The target is ATP synthase subunit delta from an unclassified member of the Elusimicrobiota.

Target sequence: MQSSDRVLAWRYARALFDSACEAREESRVHEDLSSAYGLILKCLPLLKHPRIDAADKKKKLDRALGKKVSVQTLRFLKLLIDKKRFELLPMIAANFGKQLAEKNNSAKAYVRASAPLSADADKKLKETLKNFAGKNIELEVKIDPEILGGVVVRLGDWVLDSSLRGKLRMLSKTLANAAAA

Starting minibinder sequence: SRKDRRLKRLLSEALELLIAYAQSKDPKEKERLREMLRKAKERAEEAVKEGLSDVSNYNVIKNYYEEVLAD

The predicted pose of the binder on its target:
């Protein structure tokens, strides 16, 4: 993806975010983009196809999403069809989410775990990170079988490694330092 | 042209079926739609080959259909 596409996607996301904030719908538009995302990605090869009329694409989107998303969100999707920039939607949605997170004073923490977090673990981790960072925390959890128990958490430049591999690494350092003494 | 209109119609039908498939929650309906999509893909591939038989490039649209129907 070209750097010009990144700038253009940012401009679309900014315009949509500003418009949504004026209408006090920024949370709804974020939800709409998230809920429609799976349908849109599955259909993207055909939705961006040049041999299907823009009017036909818009009619089908209106039928599919007209009762599921806000009028503002649907209008925006139709605009992207008219501008032949529908392929930018993933970057636009991601940037919109970043702008909403900044407005809400929140940060994203990336979590690698060997298994899904329990509801209690999820809640406790969010509370711990919130107290540490002074911000609301959104967790993005990825299951990684190479984690030998525990979790690895990244928040900005900060990393917490409570995995078994991390604990073994710390023990190895302790033994090496003792031998060198 | 006549080939363009036929291809456009087939692609529009495929999009309609794909949307219905993606939104359906009924396993029996999804299976029926999946089969209709497979047939629509075959018809579109034939139309692309017909349209491209006077042109040397086979690859222009084929990958779209493979990505759409991969599960």
């Amino acid at each position: 993806m070209q750097s010009s596409d990144r700038v253009l996607a940012w401009r679309y996301a900014r315009a949509l975010f500003d418009s949504a904030c004026e209408a006090r719908e920024e949370s709804r538009v974020h939800e709409d983009l998230s809920s429609a995302y799976g349908l849109i990605l599955k259909c993207l090869p055909l939705l961006k196809h040049p041999r299907i009329d823009a009017a036909d694409k818009k009619k089908k989107l209106d039928r599919a999403l007209g009762k599921k998303v806000s009028v503002q969100t649907l209008r925006f999707l139709k605009l992207l069809i008219d501008k032949k920039r529908f392929e930018l939607l993933p970057m636009i949605a991601a940037n919109f989410g970043k702008q909403l997170a900044e407005k809400n004073n929140s940060a994203k923490a990336y979590v690698r775990a060997s298994a899904p977090l329990s509801a209690d673990a999820d809640k406790k981790l969010k509370e711990t990170l919130k107290n540490f960072a002074g911000k609301n925390i959104e967790l993005e959890v990825k299951i990684d079988p190479e984690i030998l128990g525990g979790v690895v958490v990244r928040l900005g430049d900060w990393v917490l490694d409570s995995s078994l591999r991390g604990k073994l690494r710390m023990l190895s350092k302790t033994l090496a330092n003792a031998a060198a003494a | 042209s006549r080939k363009d209109r036929r291809l456009k119609r087939l692609l529009s039908e495929a999009l309609e079926l794909l949307i219905a498939y993606a939104q359906s929650k009924d396993p029996k309906e999804k299976e029926r739609l999946r089969e209709m999509l497979r047939k629509a893909k075959e018809r579109a591939e034939e139309a692309v080959k017909e349209g491209l038989s006077d042109v040397s490039n086979y690859n222009v649209i084929k990958n779209y259909y493979e990505e759409v129907l991969a599960d």

All structures and binding changes described here are computed predictions, not measurements.

Q: Is binding to the target preserved, improved or reduced following the binder mutation S12Q?

A: Greatly reduced, the prediction says. Ser12, in the binder's first helix, hydrogen-bonds to the target's Asp56 and Lys60. With glutamine there, no reliable bound arrangement emerges. Glutamine can also form hydrogen bonds, so its extra length is the likely problem. The starting design remains the template, the best design so far, on which each new trial is built.

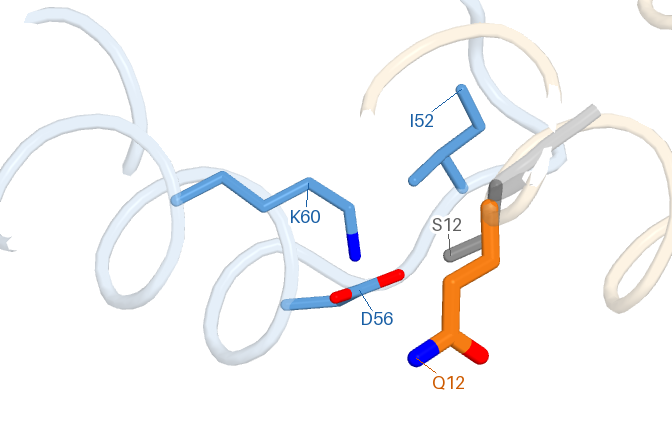
S12Q is laid onto the template's pose near target Ile52, Asp56 and Lys60, with the old side chain gray, the new one orange and target residues blue. These views use one predicted model apiece and draw its polar contacts as dashes; a bond that most other predictions lack is treated as absent in the text.

Q: L15W: keep or toss, binding-wise?

A: Toss; predicted binding worsens sharply. The binder's Leu15, in the first helix, nestles among Leu46, Leu47, Ile52 and Lys60 of the target. The tryptophan variant cannot be placed with confidence. This largely greasy patch suits a hydrophobic residue, but probably lacks room for a broad, rigid ring system.

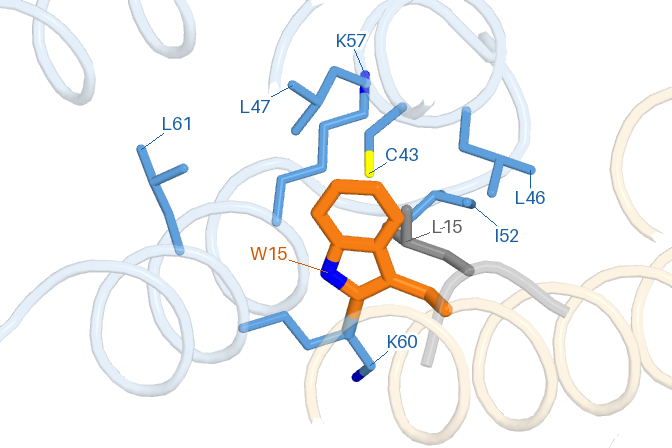
L15W is shown among target residues including Leu46, Leu47, Ile52 and Lys60.

Q: Could you estimate whether L7Q+E16D strengthens, weakens or preserves binding?

A: Strengthens it greatly, by this estimate. Both mutations lie in the binder's first helix. Leu7 only grazes the target's Arg51, whereas Gln7 rests against it. Glu16 lies against the target's Lys60, and the shorter Asp16 keeps that contact while forming salt bridges to Lys60 and Arg63.

The target's Arg51 also changes partners, giving up a salt bridge with the binder's Asp4 for one with Asp54 and a hydrogen bond with Asn57. Binder Val60 settles against target Leu46. Better pairing with the target's positive charges plausibly explains the gain, though neither mutation can be credited alone. Both are carried into the new template.

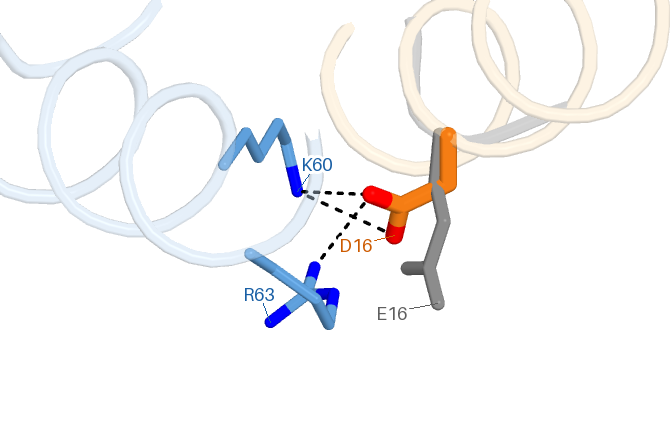
E16D is shown with target Lys60 and Arg63.

Q: Does I19V leave binding preserved, improved or reduced?

A: Much reduced, as modelled. Ile19, in the binder's first helix, leans on the target's Lys60, while Val19 meets the target's Leu39 instead. Valine is similar in chemistry but one carbon smaller. The lost reach may matter, although the contacts do not fully explain so large a drop.

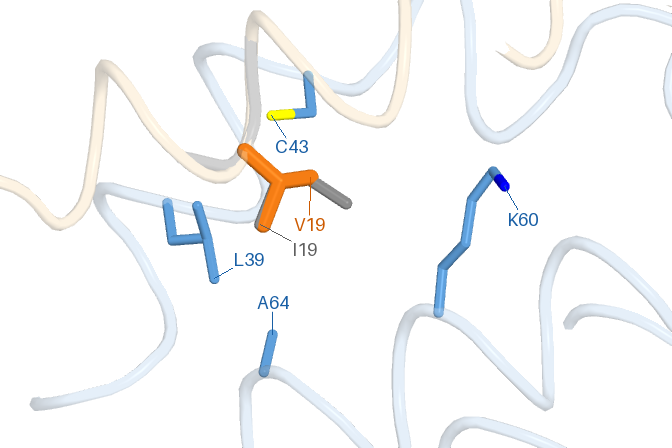
I19V appears beside target Leu39, Cys43, Lys60 and Ala64.

Q: A14P+I19R: keep or toss?

A: Toss; computed binding is far worse. In the template's first helix, Ala14 brushes target Leu46 and Ile19 rests on target Lys60. The variant has no dependable bound structure. Proline tends to break a helix, and arginine would bring positive charge close to a lysine. Either could be responsible, and this trial does not separate them.

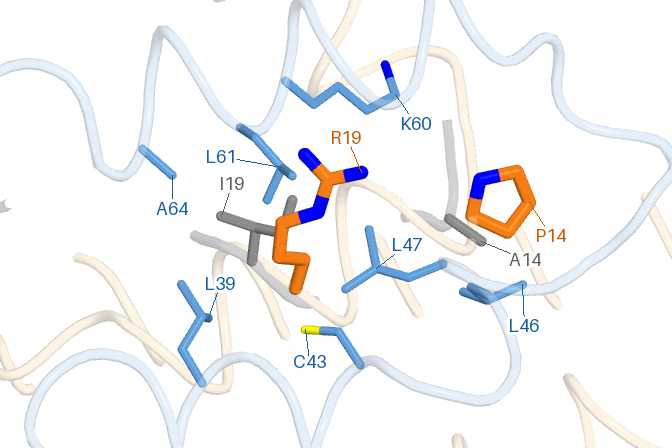
A14P+I19R is overlaid on the template's pose, near target Leu39, Leu46 and Lys60.

Q: What is your best estimate for Q23E: does it strengthen, weaken or preserve binding?

A: Weakens it, by this estimate. Gln23, late in the binder's first helix, lies against the target's Leu39 and Ala64 and hydrogen-bonds to the Ala64 backbone. Glu23 still touches Ala64 and gains a salt bridge to target Lys68, but loses the hydrogen bond and the Leu39 contact. A charge may be costly beside these nonpolar residues, even with a partner available.

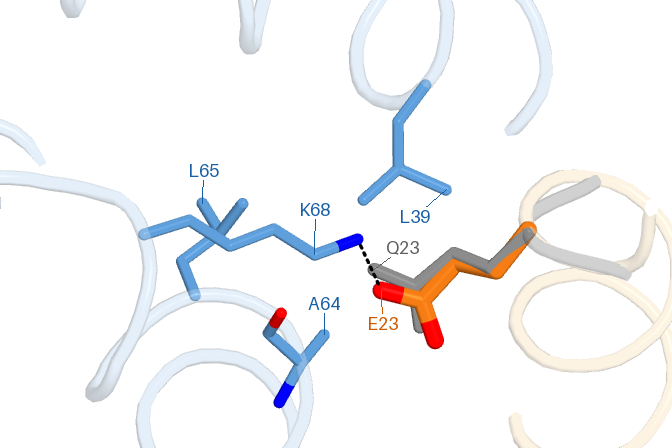
Q23E is drawn with target Leu39, Ala64, Leu65 and Lys68.

Q: Is binding preserved, improved or reduced following L18M?

A: Improved, according to the prediction. Leu18, in the binder's first helix, sits against the target's Cys43, which Met18 only skims. The gains appear nearby: binder Leu11 now meets target Leu46, binder Leu15 reaches target Cys43, and binder Ile19 lies against target Leu39. Flexible, unbranched methionine may let its neighbours settle more snugly. L18M joins L7Q+E16D in the template.

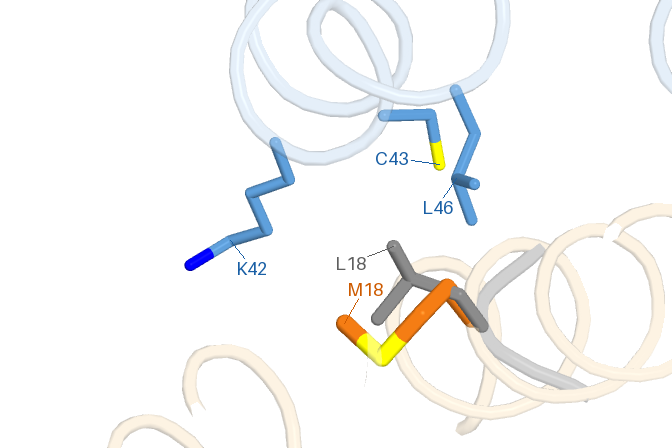
L18M is shown beside target Lys42, Cys43 and Leu46.

Q: Q23S: keep or toss, as far as binding goes?

A: Either; predicted binding is about the same. The binder's Ser23 makes only glancing contact with target Leu39 and gives up glutamine's packing and hydrogen bond at target Ala64. Those contacts therefore seem dispensable, which suggests that Q23E suffers mainly from its charge. The template retains Gln23.

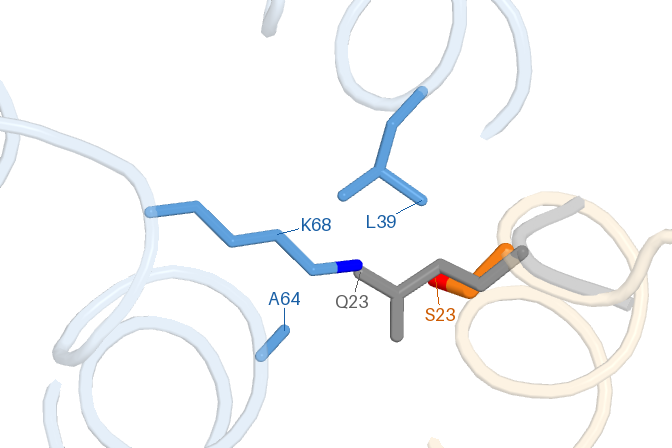
Q23S appears with target Leu39, Ala64 and Lys68.

Q: Would you expect A22V to strengthen, weaken or preserve binding?

A: Preserve it, by this estimate. Ala22, in the binder's first helix, scarcely reaches the target's Leu39 and Lys42, while the larger valine presses against both. The site evidently has room for a little more bulk, but closer contact brings no clear predicted benefit. Ala22 stays.

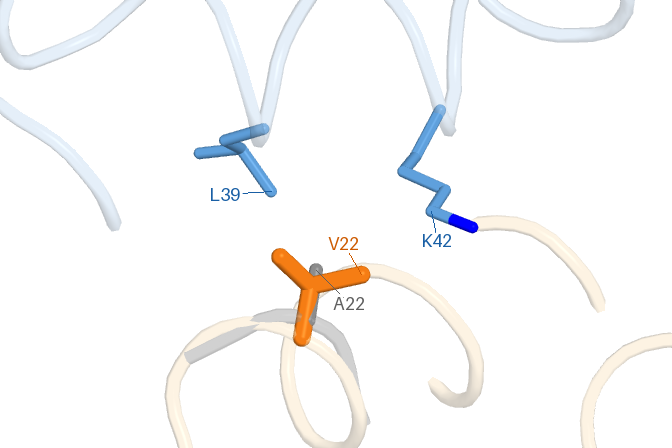
A22V is drawn next to target Leu39 and Lys42.

Q: Following N57D, is binding preserved, improved or reduced?

A: Preserved, as computed. In the current template, Asn57 of the third helix lightly touches the target's His49 and Arg51. Asp57 hydrogen-bonds to His49 and lies against Arg51, forming a salt bridge. Binder Lys8 also gains contact with Arg51, and binder Met18 with target Lys42. The cost of drawing a charged group away from water may offset these gains. The template is unchanged.

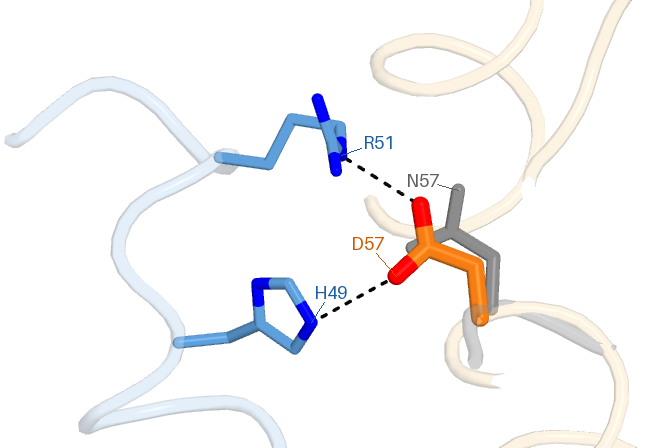
N57D is shown with target His49 and Arg51.

Q: L15E+N57L: keep or toss, binding-wise?

A: Toss; modelled binding falls steeply. No trustworthy complex is predicted. The binder's Leu15 fits among target Cys43, Leu46, Leu47, Ile52 and Lys60, where glutamate would put a charge in mostly nonpolar surroundings. N57L removes a polar group near target His49 and Arg51. Chemistry casts more suspicion on L15E, but this pair alone cannot settle the matter.

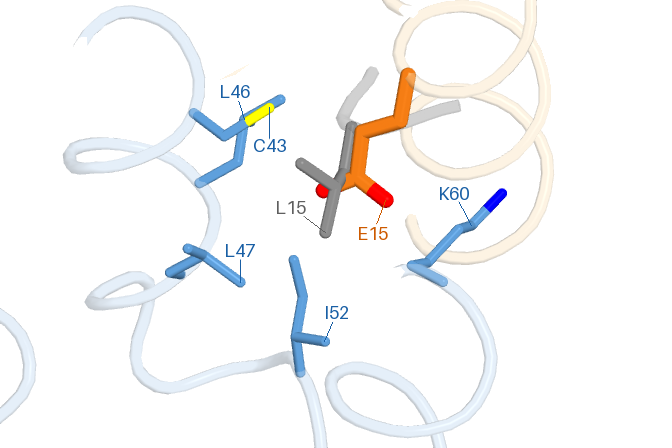
L15E appears among target Cys43, Leu46, Leu47, Ile52 and Lys60.

Q: Could you estimate whether I19V+N57L strengthens, weakens or preserves binding?

A: Weakens it greatly, by this estimate. The binder's Val19 touches target Leu39, as Ile19 does, while Leu57 loses asparagine's light contact with target His49 and Arg51. Target Leu46 gains the binder's Met18 but parts from Leu11 and Val60. I19V alone is very damaging on the previous template, so it may account for much of this loss. The share due to N57L is unknown.

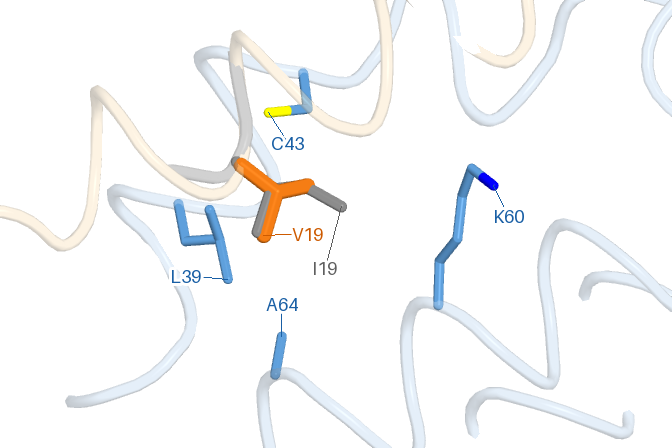
I19V is drawn with target Leu39, Cys43, Lys60 and Ala64.

Q: Is binding preserved, improved or reduced with Q23W?

A: Sharply reduced, in the prediction. The binder's Trp23 lies across target Leu39, Leu65 and Lys68, leaving glutamine's contacts with Ala64 behind. The packing that binder Leu11, Leu15 and Ile19 gain with L18M also disappears. Since small serine is tolerated here, the likely trouble is that the bulky ring nudges the first helix out of its close fit.

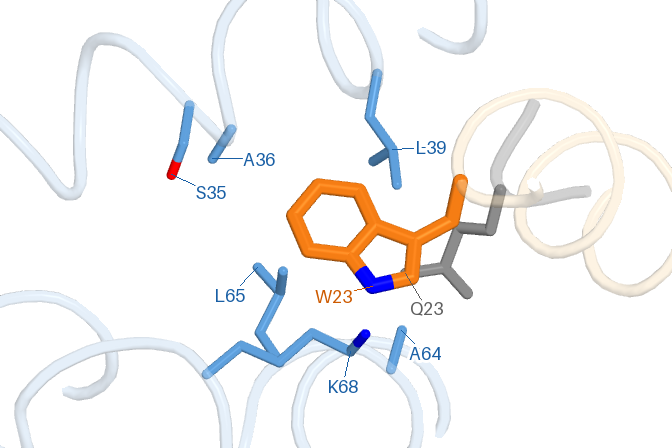
Q23W is shown near target residues including Leu39, Ala64, Leu65 and Lys68.

Q: D54Y: keep or toss?

A: Toss; binding is predicted to be much worse. Asp54, in a binder loop, forms a salt bridge with the target's Arg51, whereas Tyr54 finds no lasting contact. Binder Leu11 and Leu15 also lose touch with target Leu46 and Cys43, respectively. New contacts from binder Met18 to target Leu46, and from binder Asn57 and Val60 to target His49, do not compensate. The charge pair probably helps hold the binder in position.

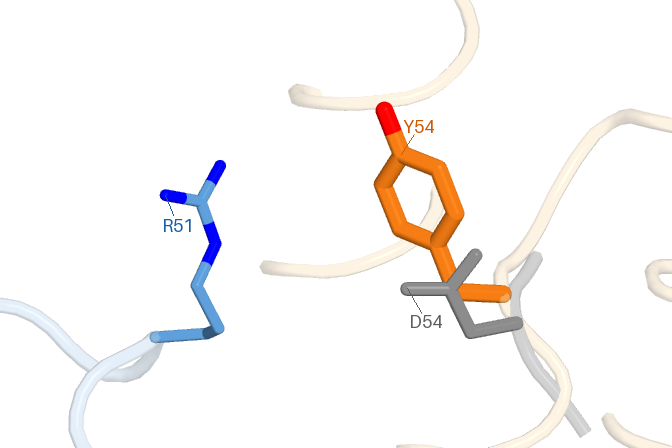
D54Y appears with target Arg51.

Q: What is your best estimate for L15E alone: stronger, weaker or preserved binding?

A: Far weaker, by this estimate. Without the binder's Leu15 against target Cys43, Leu46, Leu47, Ile52 and Lys60, no convincing complex forms. L15E is thus sufficient for a large predicted loss without N57L. Burying a carboxylate presumably costs more than the nearby lysine could repay.

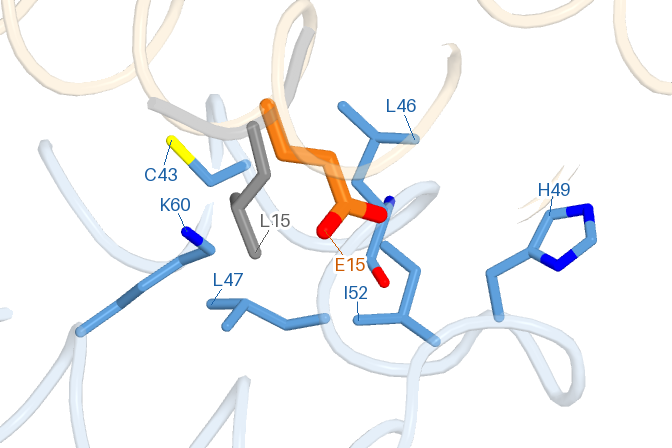
L15E is laid onto the template's pose among target residues including Cys43, Leu46, Leu47 and Ile52.

Q: Does L15Y+Q23L leave binding preserved, improved or reduced?

A: Greatly reduced, as modelled. The mutations replace binder Leu15, in the patch around target Leu46 and Ile52, and binder Gln23, beside target Leu39 and Ala64. The variant's placement is too uncertain to assign new contacts. A poor fit for tyrosine's ring would agree with L15W, but Q23L may contribute too.

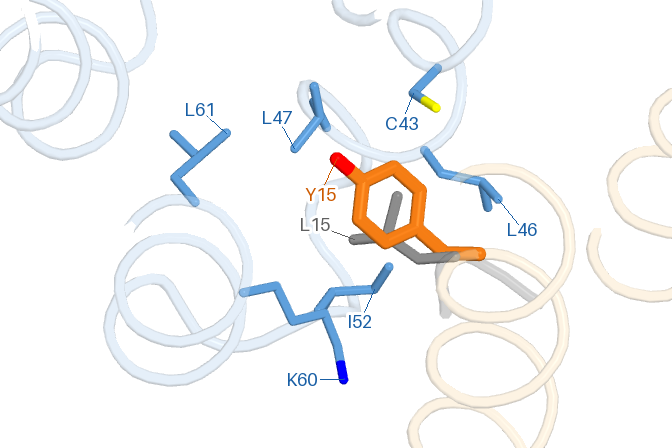
L15Y is overlaid on the template's pose near target Leu46, Leu47, Ile52 and Lys60.

Q: L11A+E67D: keep or toss, for binding?

A: Toss; computed binding drops a long way. Leu11, in the binder's first helix, spans target Leu46, His49, Arg51 and Ile52, but alanine reaches only Ile52. In the binder's third helix, Glu67 grazes target Lys42, while Asp67 has no consistent partner. Binder Lys8, Met18 and Asn57 pick up contacts with target Arg51, Leu46 and His49, respectively, without rescuing the design. Lost leucine packing seems the likelier cause, though neither mutation is tried alone.

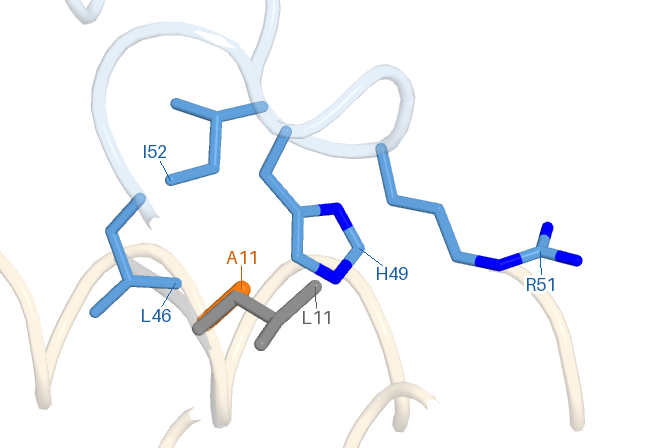
L11A is shown with target Leu46, His49, Arg51 and Ile52.

Q: Would you expect I19K+A22T to strengthen, weaken or preserve binding?

A: Weaken it severely, by this estimate. Binder Ile19 rests on target Leu39, and binder Ala22 lightly touches target Leu39 and Lys42. The variant yields no reliable bound structure. Position 22 accepts valine, which resembles threonine in shape, so a charged lysine in place of Ile19 is the stronger suspect. That remains an inference, since the mutations come together.

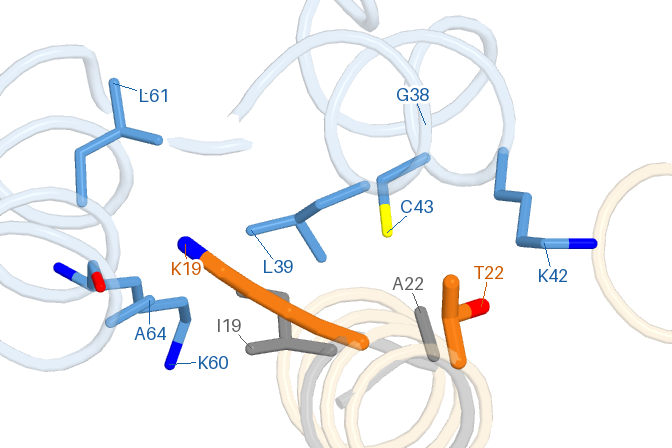
I19K+A22T is laid onto the template's pose near target Leu39, Lys42, Lys60 and Ala64.

The best design overall carries L7Q+E16D+L18M. It is predicted to bind far better than the start, with a confidently modelled interface.

Final sequence: SRKDRRQKRLLSEALDLMIAYAQSKDPKEKERLREMLRKAKERAEEAVKEGLSDVSNYNVIKNYYEEVLAD

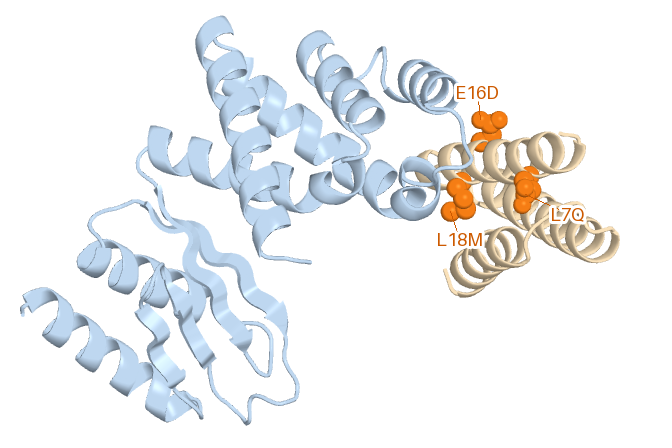
The whole final complex is shown with the target pale blue, the binder pale orange and the side chains of L7Q+E16D+L18M as orange spheres.

Against this target, the predictions favor a helix that lays medium-sized aliphatic side chains along a hydrophobic surface. The binder's Leu11 and Leu15 cover the patch around target Leu46 and Ile52, and its Ile19 extends the packing to target Leu39. Methionine is preferred to leucine at binder position 18, perhaps because it lets these neighbours fit. From the binder's third helix, Val60 and Tyr64 also meet target Leu46, with Tyr64 resting on target Pro45 and hydrogen-bonding to the Lys42 backbone.

Around that core, they favor well-matched polar partners. The binder's small Ser12 hydrogen-bonds to target Asp56 and Lys60, its Lys8 pairs with target Asp53, and its Asp54 pairs with target Arg51. Binder Gln7 and Asp16, favored as a pair, engage target Arg51 and Lys60. There is some freedom at binder positions 22 (alanine or valine), 23 (glutamine or serine) and 57 (asparagine or aspartate).

The predictions argue against glutamine at binder position 12, tryptophan or glutamate at 15 or 23, valine at 19, and trading the acid at 54 for tyrosine. On the less direct evidence of paired mutations, they also discourage alanine at 11, proline at 14, tyrosine at 15 and positive charge at 19.